Student: The target is a glycoside hydrolase family 108 protein from Alphaproteobacteria: MTDDEILDRVLLYEGGYVNHANDKGGATNFGVTAATLGAWRNLGRKATSDEVRDMSRSEAIAIYKDRYITQPGFGVITDGNLKMIVIDCAVLYGPRRATIWLQTALGVSADGAIGNQTTTALAKADPKIVGRSILSQRVKRIHARVAEDPTQAVFLKGWLNRANDLLKYAA

The starting minibinder is: DAEAEALAMVKSFVFVYPDVLSPESIELLKKVFTSTDPKELEKDYKKLYELVKGNEEVVNNLQLFLGEPFAKFLAKARAEEQ

The predicted pose of the binder on its target:
């Protein structure tokens, strides 16, 4: 899988334009917030709801590539299926947590920053085993979240379905 | 209080499948989730799998919830069924 194919699949989960009440941080499109788009375009302000609505899919992909592949250093992941799992985790839980889950799966120091120790271990690892370990950590995190806050139980099935869909990339 | 957190996670898993998991399956899940004994784990994994194997969604979620020890058991069990 190419980076573009990976991000196309991730964007399928994020949905289209949504403009919630003020508690949710305003309009989003492709999962990109007004604040994110404003920073990306260097506006010196949040993007307007119209700017978020009119954002192209190709601009959203460029933002995702920078934030969830380039900046975290996930380009070192050569197995496309494992890369898909890591990038999906980074989008939902942040690049730092995704890196920690990867490092834990590799049995190296889980400091949240990809360095030589992580890259060396990645080259020697079975990507299917690493991918299953990452998904197991994610599923345990989902259940821990609901155990800590039972009001989140309404989201449990959807979160588990998304994680379970990724199991095919680690089979 | 790690044991209490572990049991709360099991309760969260059971919540997803309220009509699918029998009381016997739930007790086995609590046992295998907290156990460190490899011989008892394999025996209990077999019992749990026999109770749930008709529901592939439950089996797949168990694989991720329980992790690699159950995933290895599952690969062996499926190979023996072929």
């Amino acid at each position: 899988m190419t980076d573009d194919e990976i991000l196309d699949r991730v964007l399928l989960y994020e949905g289209g334009y949504v403009n919630h009440a003020n508690d949710k941080g305003g309009a989003t499109n492709f999962g990109v917030t007004a604040a994110t788009l404003g920073a990306w375009r260097n506006l010196g302000r949040k993007a307007t709801s119209d700017e978020v609505r009119d954002m192209s899919r190709s601009e959203a992909i460029a933002i995702y590539k920078d934030r969830y592949i380039t900046q975290p250093g996930f380009g070192v992941i050569t197995d496309g299926n494992l890369k898909m799992i890591v990038i999906d985790c980074a989008v939902l839980y942040g690049p730092r947590r995704a890196t920690i889950w990867l490092q834990t799966a590799l049995g190296v120091s889980a400091d949240g920053a990809i360095g030589n120790q992580t890259t060396t271990a990645l080259a020697k690892a079975d990507p299917k085993i690493v991918g299953r370990s990452i998904l197991s950590q994610r599923v345990k995190r989902i259940h821990a979240r609901v155990a800590e806050d039972p009001t989140q139980a309404v989201f449990l099935k959807g979160w588990l379905n998304r994680a379970n869909d990724l199991l095919k990339y680690a089979a | 209080d790690a044991e209490a957190e572990a049991l709360a996670m099991v309760k969260s898993f059971v919540f997803v499948y309220p009509d699918v998991l029998s009381p016997e399956s739930i007790e086995l899940l609590k046992k295998v989730f907290t156990s460190t004994d490899p011989k008892e784990l394999e025996k209990d994994y077999k019992k749990l799998y026999e109770l749930v194997k008709g529901n592939e969604e439950v089996v797949n979620n168990l694989q991720l919830f329980l992790g690699e020890p159950f995933a290895k058991f599952l690969a062996k069990a499926r190979a023996e069924e072929q």

Tutor: Every structure and binding outcome here comes from a computational prediction, not a measurement.

Student: What happens with S12N, F15W, V16F and F65T together?

Tutor: In the binder's first helix, S12 hydrogen-bonds to target H143 and touches V146, F15 meets target A153, and V16 meets target L156 and L160. Binder F65, in helix 4, rests on target V139 and H143. The mutant ranks lower, with no reliable pose. Crowding and lost hydrophobic contact are both plausible, but no one mutation can be blamed.

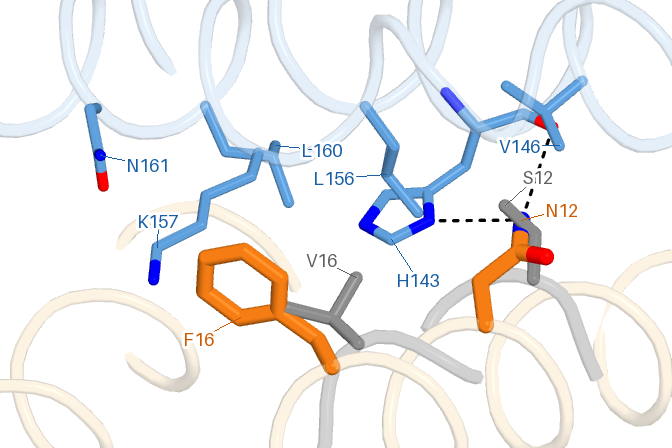
S12N and V16F near target H143, V146, L156 and L160, with old side chains gray, new ones orange and target residues blue. These views use one predicted model apiece and draw its polar contacts as dashes; the discussion ignores those that don't recur across predictions.

Student: And L64A alone?

Tutor: L64, in helix 4, packs against target L135 and V139 and has a backbone hydrogen bond with S136. Predicted binding is weaker. The placement becomes uncertain, probably because alanine is too short to cover that hydrophobic patch.

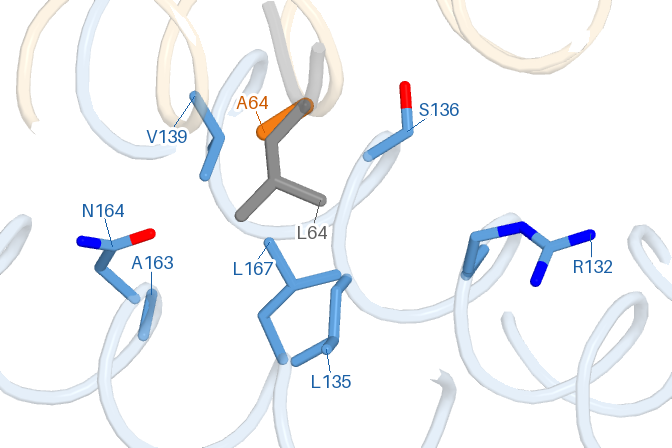
L64A overlaid on the parent's pose, near target L135, S136 and V139.

Student: What about its neighbor, with F65Q?

Tutor: This replaces the ring lying against target V139 and H143. The predicted effect is negative, and no dependable pose emerges. A flexible, polar glutamine is likely a poor substitute for a flat aromatic face.

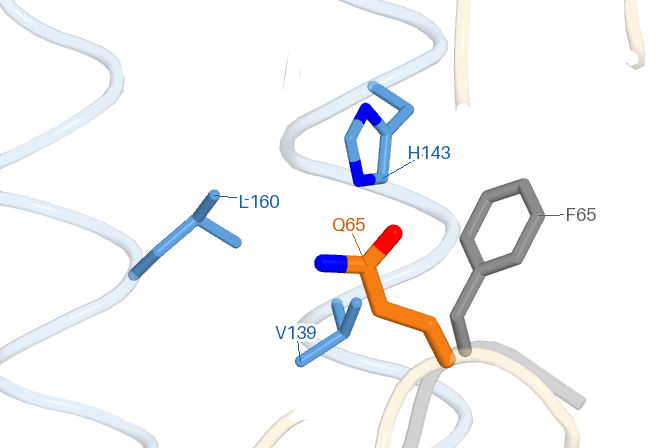
F65Q beside target V139, H143 and L160.

Student: Suppose we combine N60R, L64Y, F65W and E68D.

Tutor: Besides L64 and F65, that changes N60, which grazes target N164 and L167, and E68, in helix 5, which forms a salt bridge with target R132. The combination is predicted to diminish binding, leaving the pose unresolved. Larger rings may not fit, and the shorter aspartate may miss R132, but these effects can't be separated.

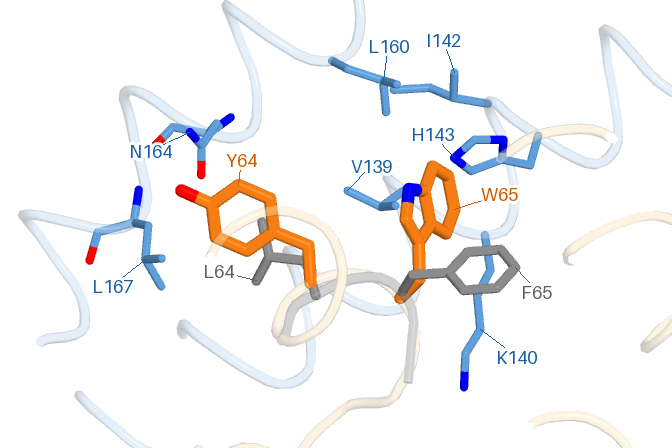
L64Y and F65W overlaid on the parent's pose, near target V139, H143 and L167.

Student: How does L64K fare?

Tutor: It swaps the leucine on target L135 and V139 for a long, charged side chain. This mutant ranks lower and has no trustworthy placement. Burying a charge is costly, which suggests that length alone can't replace leucine.

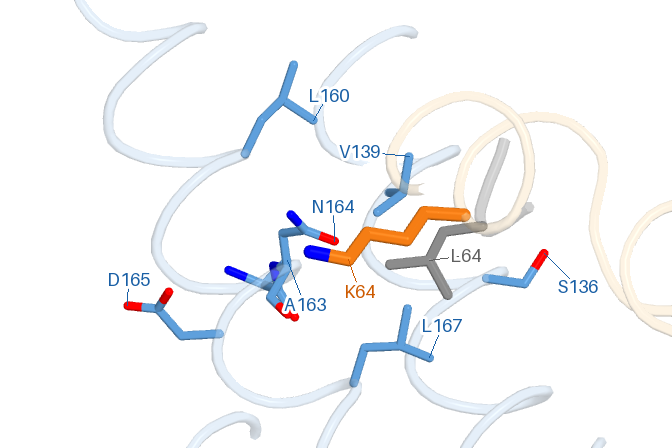
L64K overlaid on the parent's pose, near target S136, V139 and L167.

Student: What does A6K do?

Tutor: A6, in helix 1, has no lasting contact with the target. Predicted binding is stronger, so this mutant becomes the parent. K6 has no lasting contact either, so the contacts don't explain the gain.

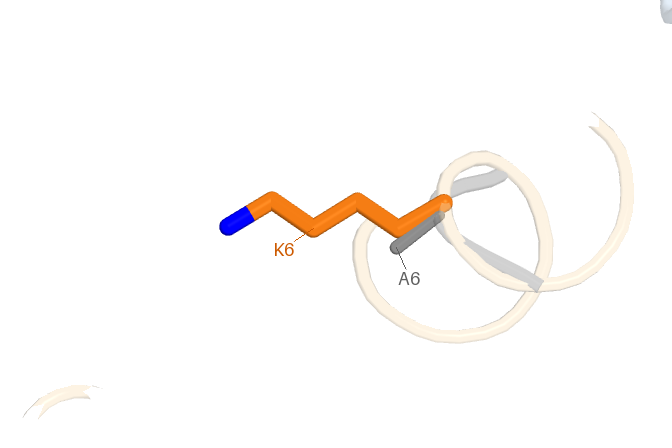
A6K, with no target residue near enough to be drawn.

Student: What if L64A is made in this parent?

Tutor: Here L64 touches target L135, S136, V139 and N164 and retains its backbone hydrogen bond. The mutant ranks far lower. Again no convincing pose appears, consistent with the leucine acting as an anchor.

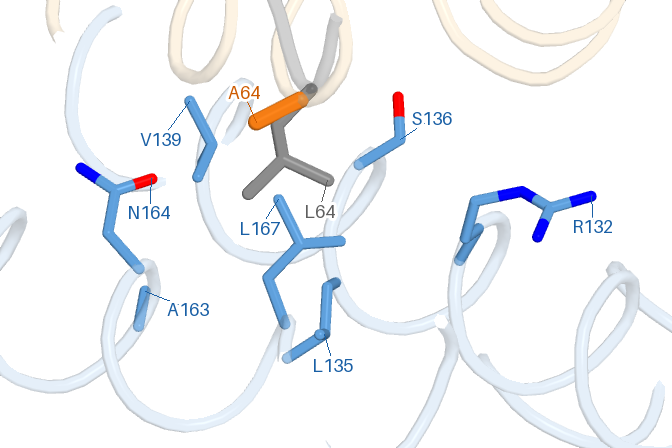
L64A overlaid on the parent's pose, near target L135, S136, V139 and N164.

Student: How about F13D, V16A, Y17R and E68K?

Tutor: F13, in helix 1, leans on target H143, and V16 on target L156 and L160. Y17, in the following loop, brushes target K157, while E68 touches target I129 and pairs with R132. The predicted effect is strongly negative, with no settled pose. Losing a ring and putting positive charges near K157 and R132 could each contribute.

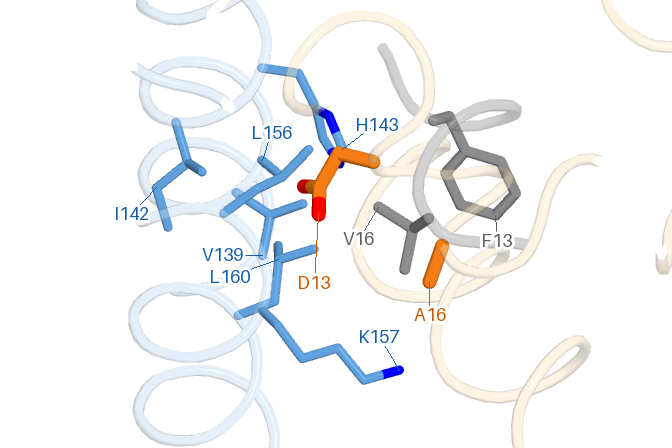
V16A and F13D overlaid on the parent's pose, near target H143, L156 and L160.

Student: And E5N, S12N, F65Q and E68G?

Tutor: E5, in helix 1, sits near the like-charged target E148. S12 and F65 both contact target H143, and E68 has its salt bridge. Predicted binding is much weaker, and the pose is uncertain. Any relief of repulsion is probably outweighed by disturbing the other contacts. F65Q was already unfavorable alone, though its share here is unknown.

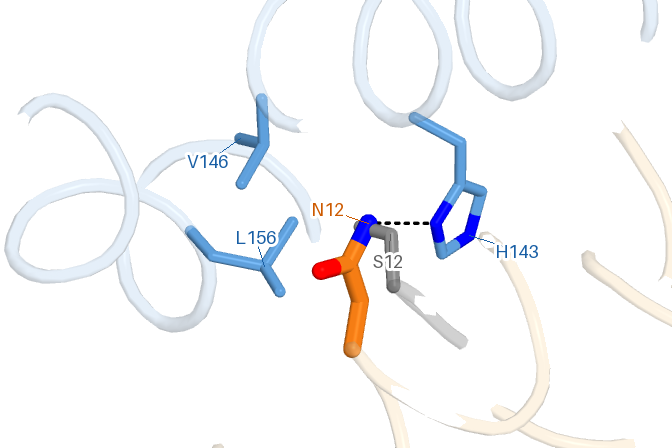
S12N beside target H143, V146 and L156.

Student: What comes of Q63M?

Tutor: Q63, in helix 4, only skims target R132 and L167. The mutation is predicted to boost binding greatly, and it joins the parent. M63 packs against both residues. Its flexible, nonpolar side chain probably suits the leucine and the arginine's hydrocarbon stem better than an amide does.

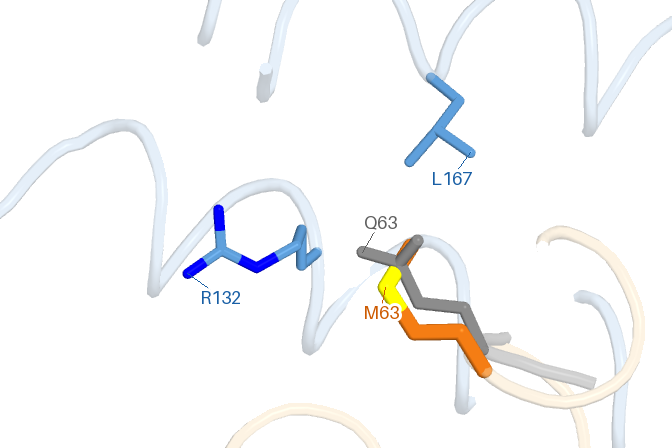
Q63M between target R132 and L167.

Student: Take F13P, M63E, L64N and F65K together.

Tutor: F13 and F65 contact target H143, M63 covers target R132 and L167, and L64 meets target L135, S136, V139 and L167. This mutant ranks far lower, without a credible pose. Likely the polar replacements strip away hydrophobic packing, and proline may also disrupt helix 1.

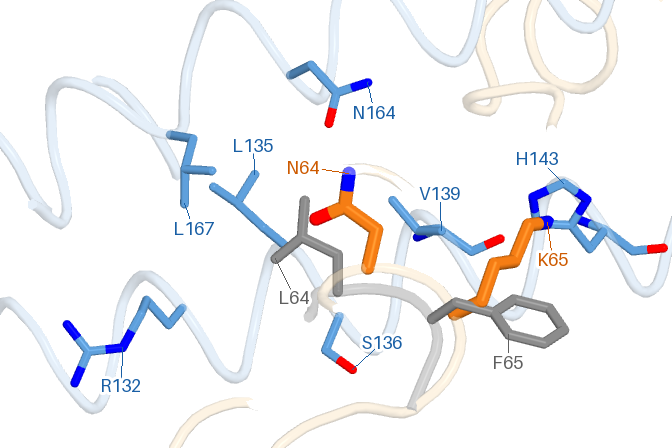
L64N and F65K overlaid on the parent's pose, near target L135, V139 and H143.

Student: What does V16A do by itself?

Tutor: V16 lies against target L156 and L160. Predicted binding is essentially unchanged, so the parent stays. A16 keeps L156, loses L160 and gains a backbone hydrogen bond with target K157, which may offset the lost packing.

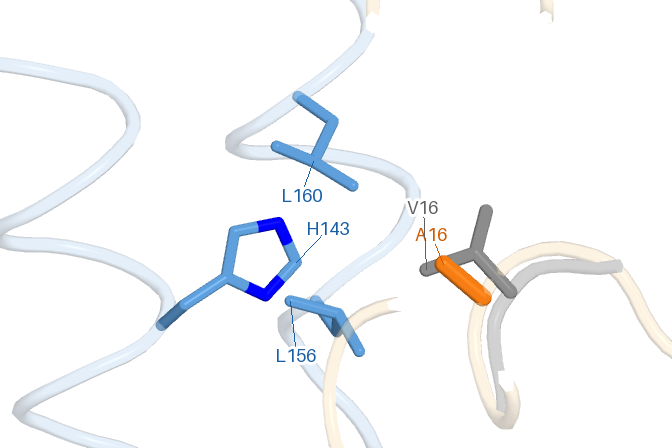
V16A near target H143, L156 and L160.

Student: And V16A with F15L, N61Q and K76R?

Tutor: V16 has those same contacts, and F15 packs on target A153 and L156. N61, in helix 4, hydrogen-bonds to target N164, while K76, in helix 5, has no steady partner on the target. The predicted effect is positive, and all four carry forward.

A16 still touches L156, but L15 only grazes A153 and L156. Q61 lightly meets target V139, L160 and N164, and R76 makes no steady contact. Binder F13 gains a backbone hydrogen bond with target H143. Smaller side chains might let helix 1 settle better, but this mutant can't apportion the credit.

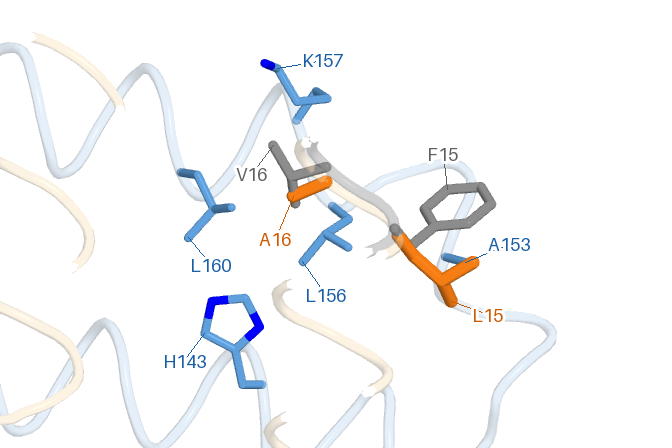
V16A and F15L near target A153, L156 and L160.

Student: What if A16V restores the valine?

Tutor: In this parent, A16 touches target L156. The reversal ranks lower, so alanine stays. V16 regains target L160, so more contact isn't automatically better. Since the two residues were about level earlier, the preference for alanine seems to depend on the accompanying mutations.

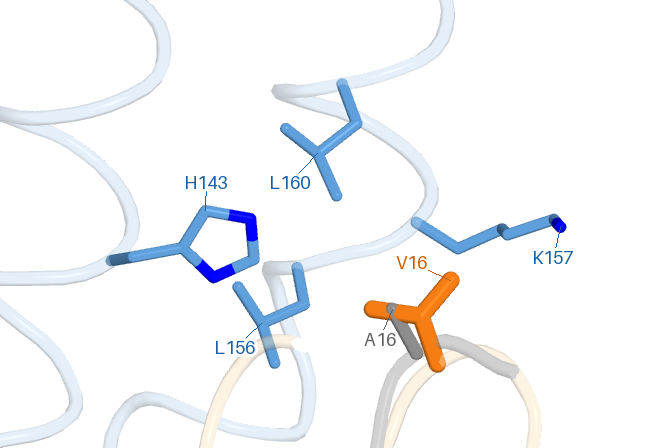
A16V near target L156, K157 and L160.

Student: And F13Y?

Tutor: F13 packs on target H143 and has that backbone hydrogen bond. The mutant ranks about the same, and the parent is kept. Y13 preserves the packing but not the bond. Elsewhere, binder Y17 picks up target L160 and a hydrogen bond to N164, while binder E57 loses its salt bridge with target K157. These shifts may roughly cancel.

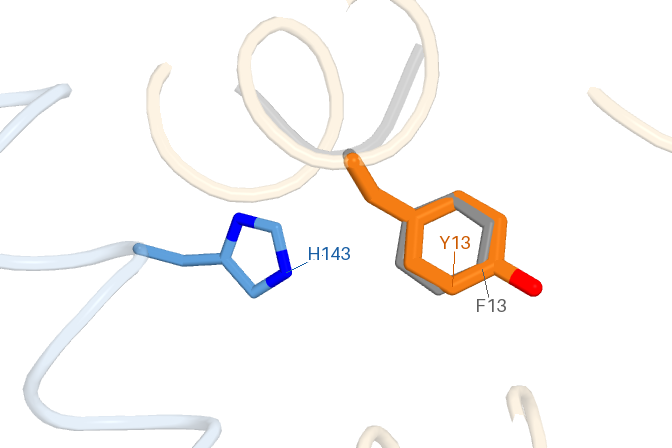
F13Y beside target H143.

Student: Which design comes out best overall?

Tutor: The one carrying A6K, F15L, V16A, N61Q, Q63M and K76R. It ranks far higher than the start, and its interface is predicted with confidence: DAEAEKLAMVKSFVLAYPDVLSPESIELLKKVFTSTDPKELEKDYKKLYELVKGNEEVVNQLMLFLGEPFAKFLARARAEEQ

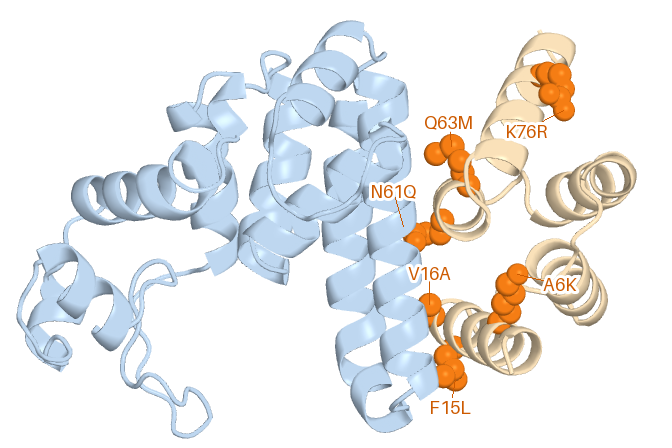
The final complex, with the target pale blue, the binder pale orange and side chains that differ from the start as orange spheres.

Student: So what does this target want from a binder?

Tutor: The predictions favor hydrophobic packing from helix 4: methionine at 63 against target R132 and L167, leucine at 64 against target L135, S136 and V139, and phenylalanine at 65 against target H143.

In helix 1, they favor phenylalanine or tyrosine at 13 against target H143, and alanine at 16 against target L156, at least alongside L15, Q61 and R76. Lysine at 6 helps for reasons the contacts don't reveal.

Other modelled contacts were never tested singly. Binder S12 hydrogen-bonds to target H143, A8 touches target A147, M9 covers target K140, H143 and A144, N60 meets target L167, and E57 pairs with target K157.

The predictions argue most clearly against alanine or lysine at 64 and glutamine at 65. Bulkier rings at those two positions, and aspartate or proline at 13, also look risky, though they appeared only in combinations.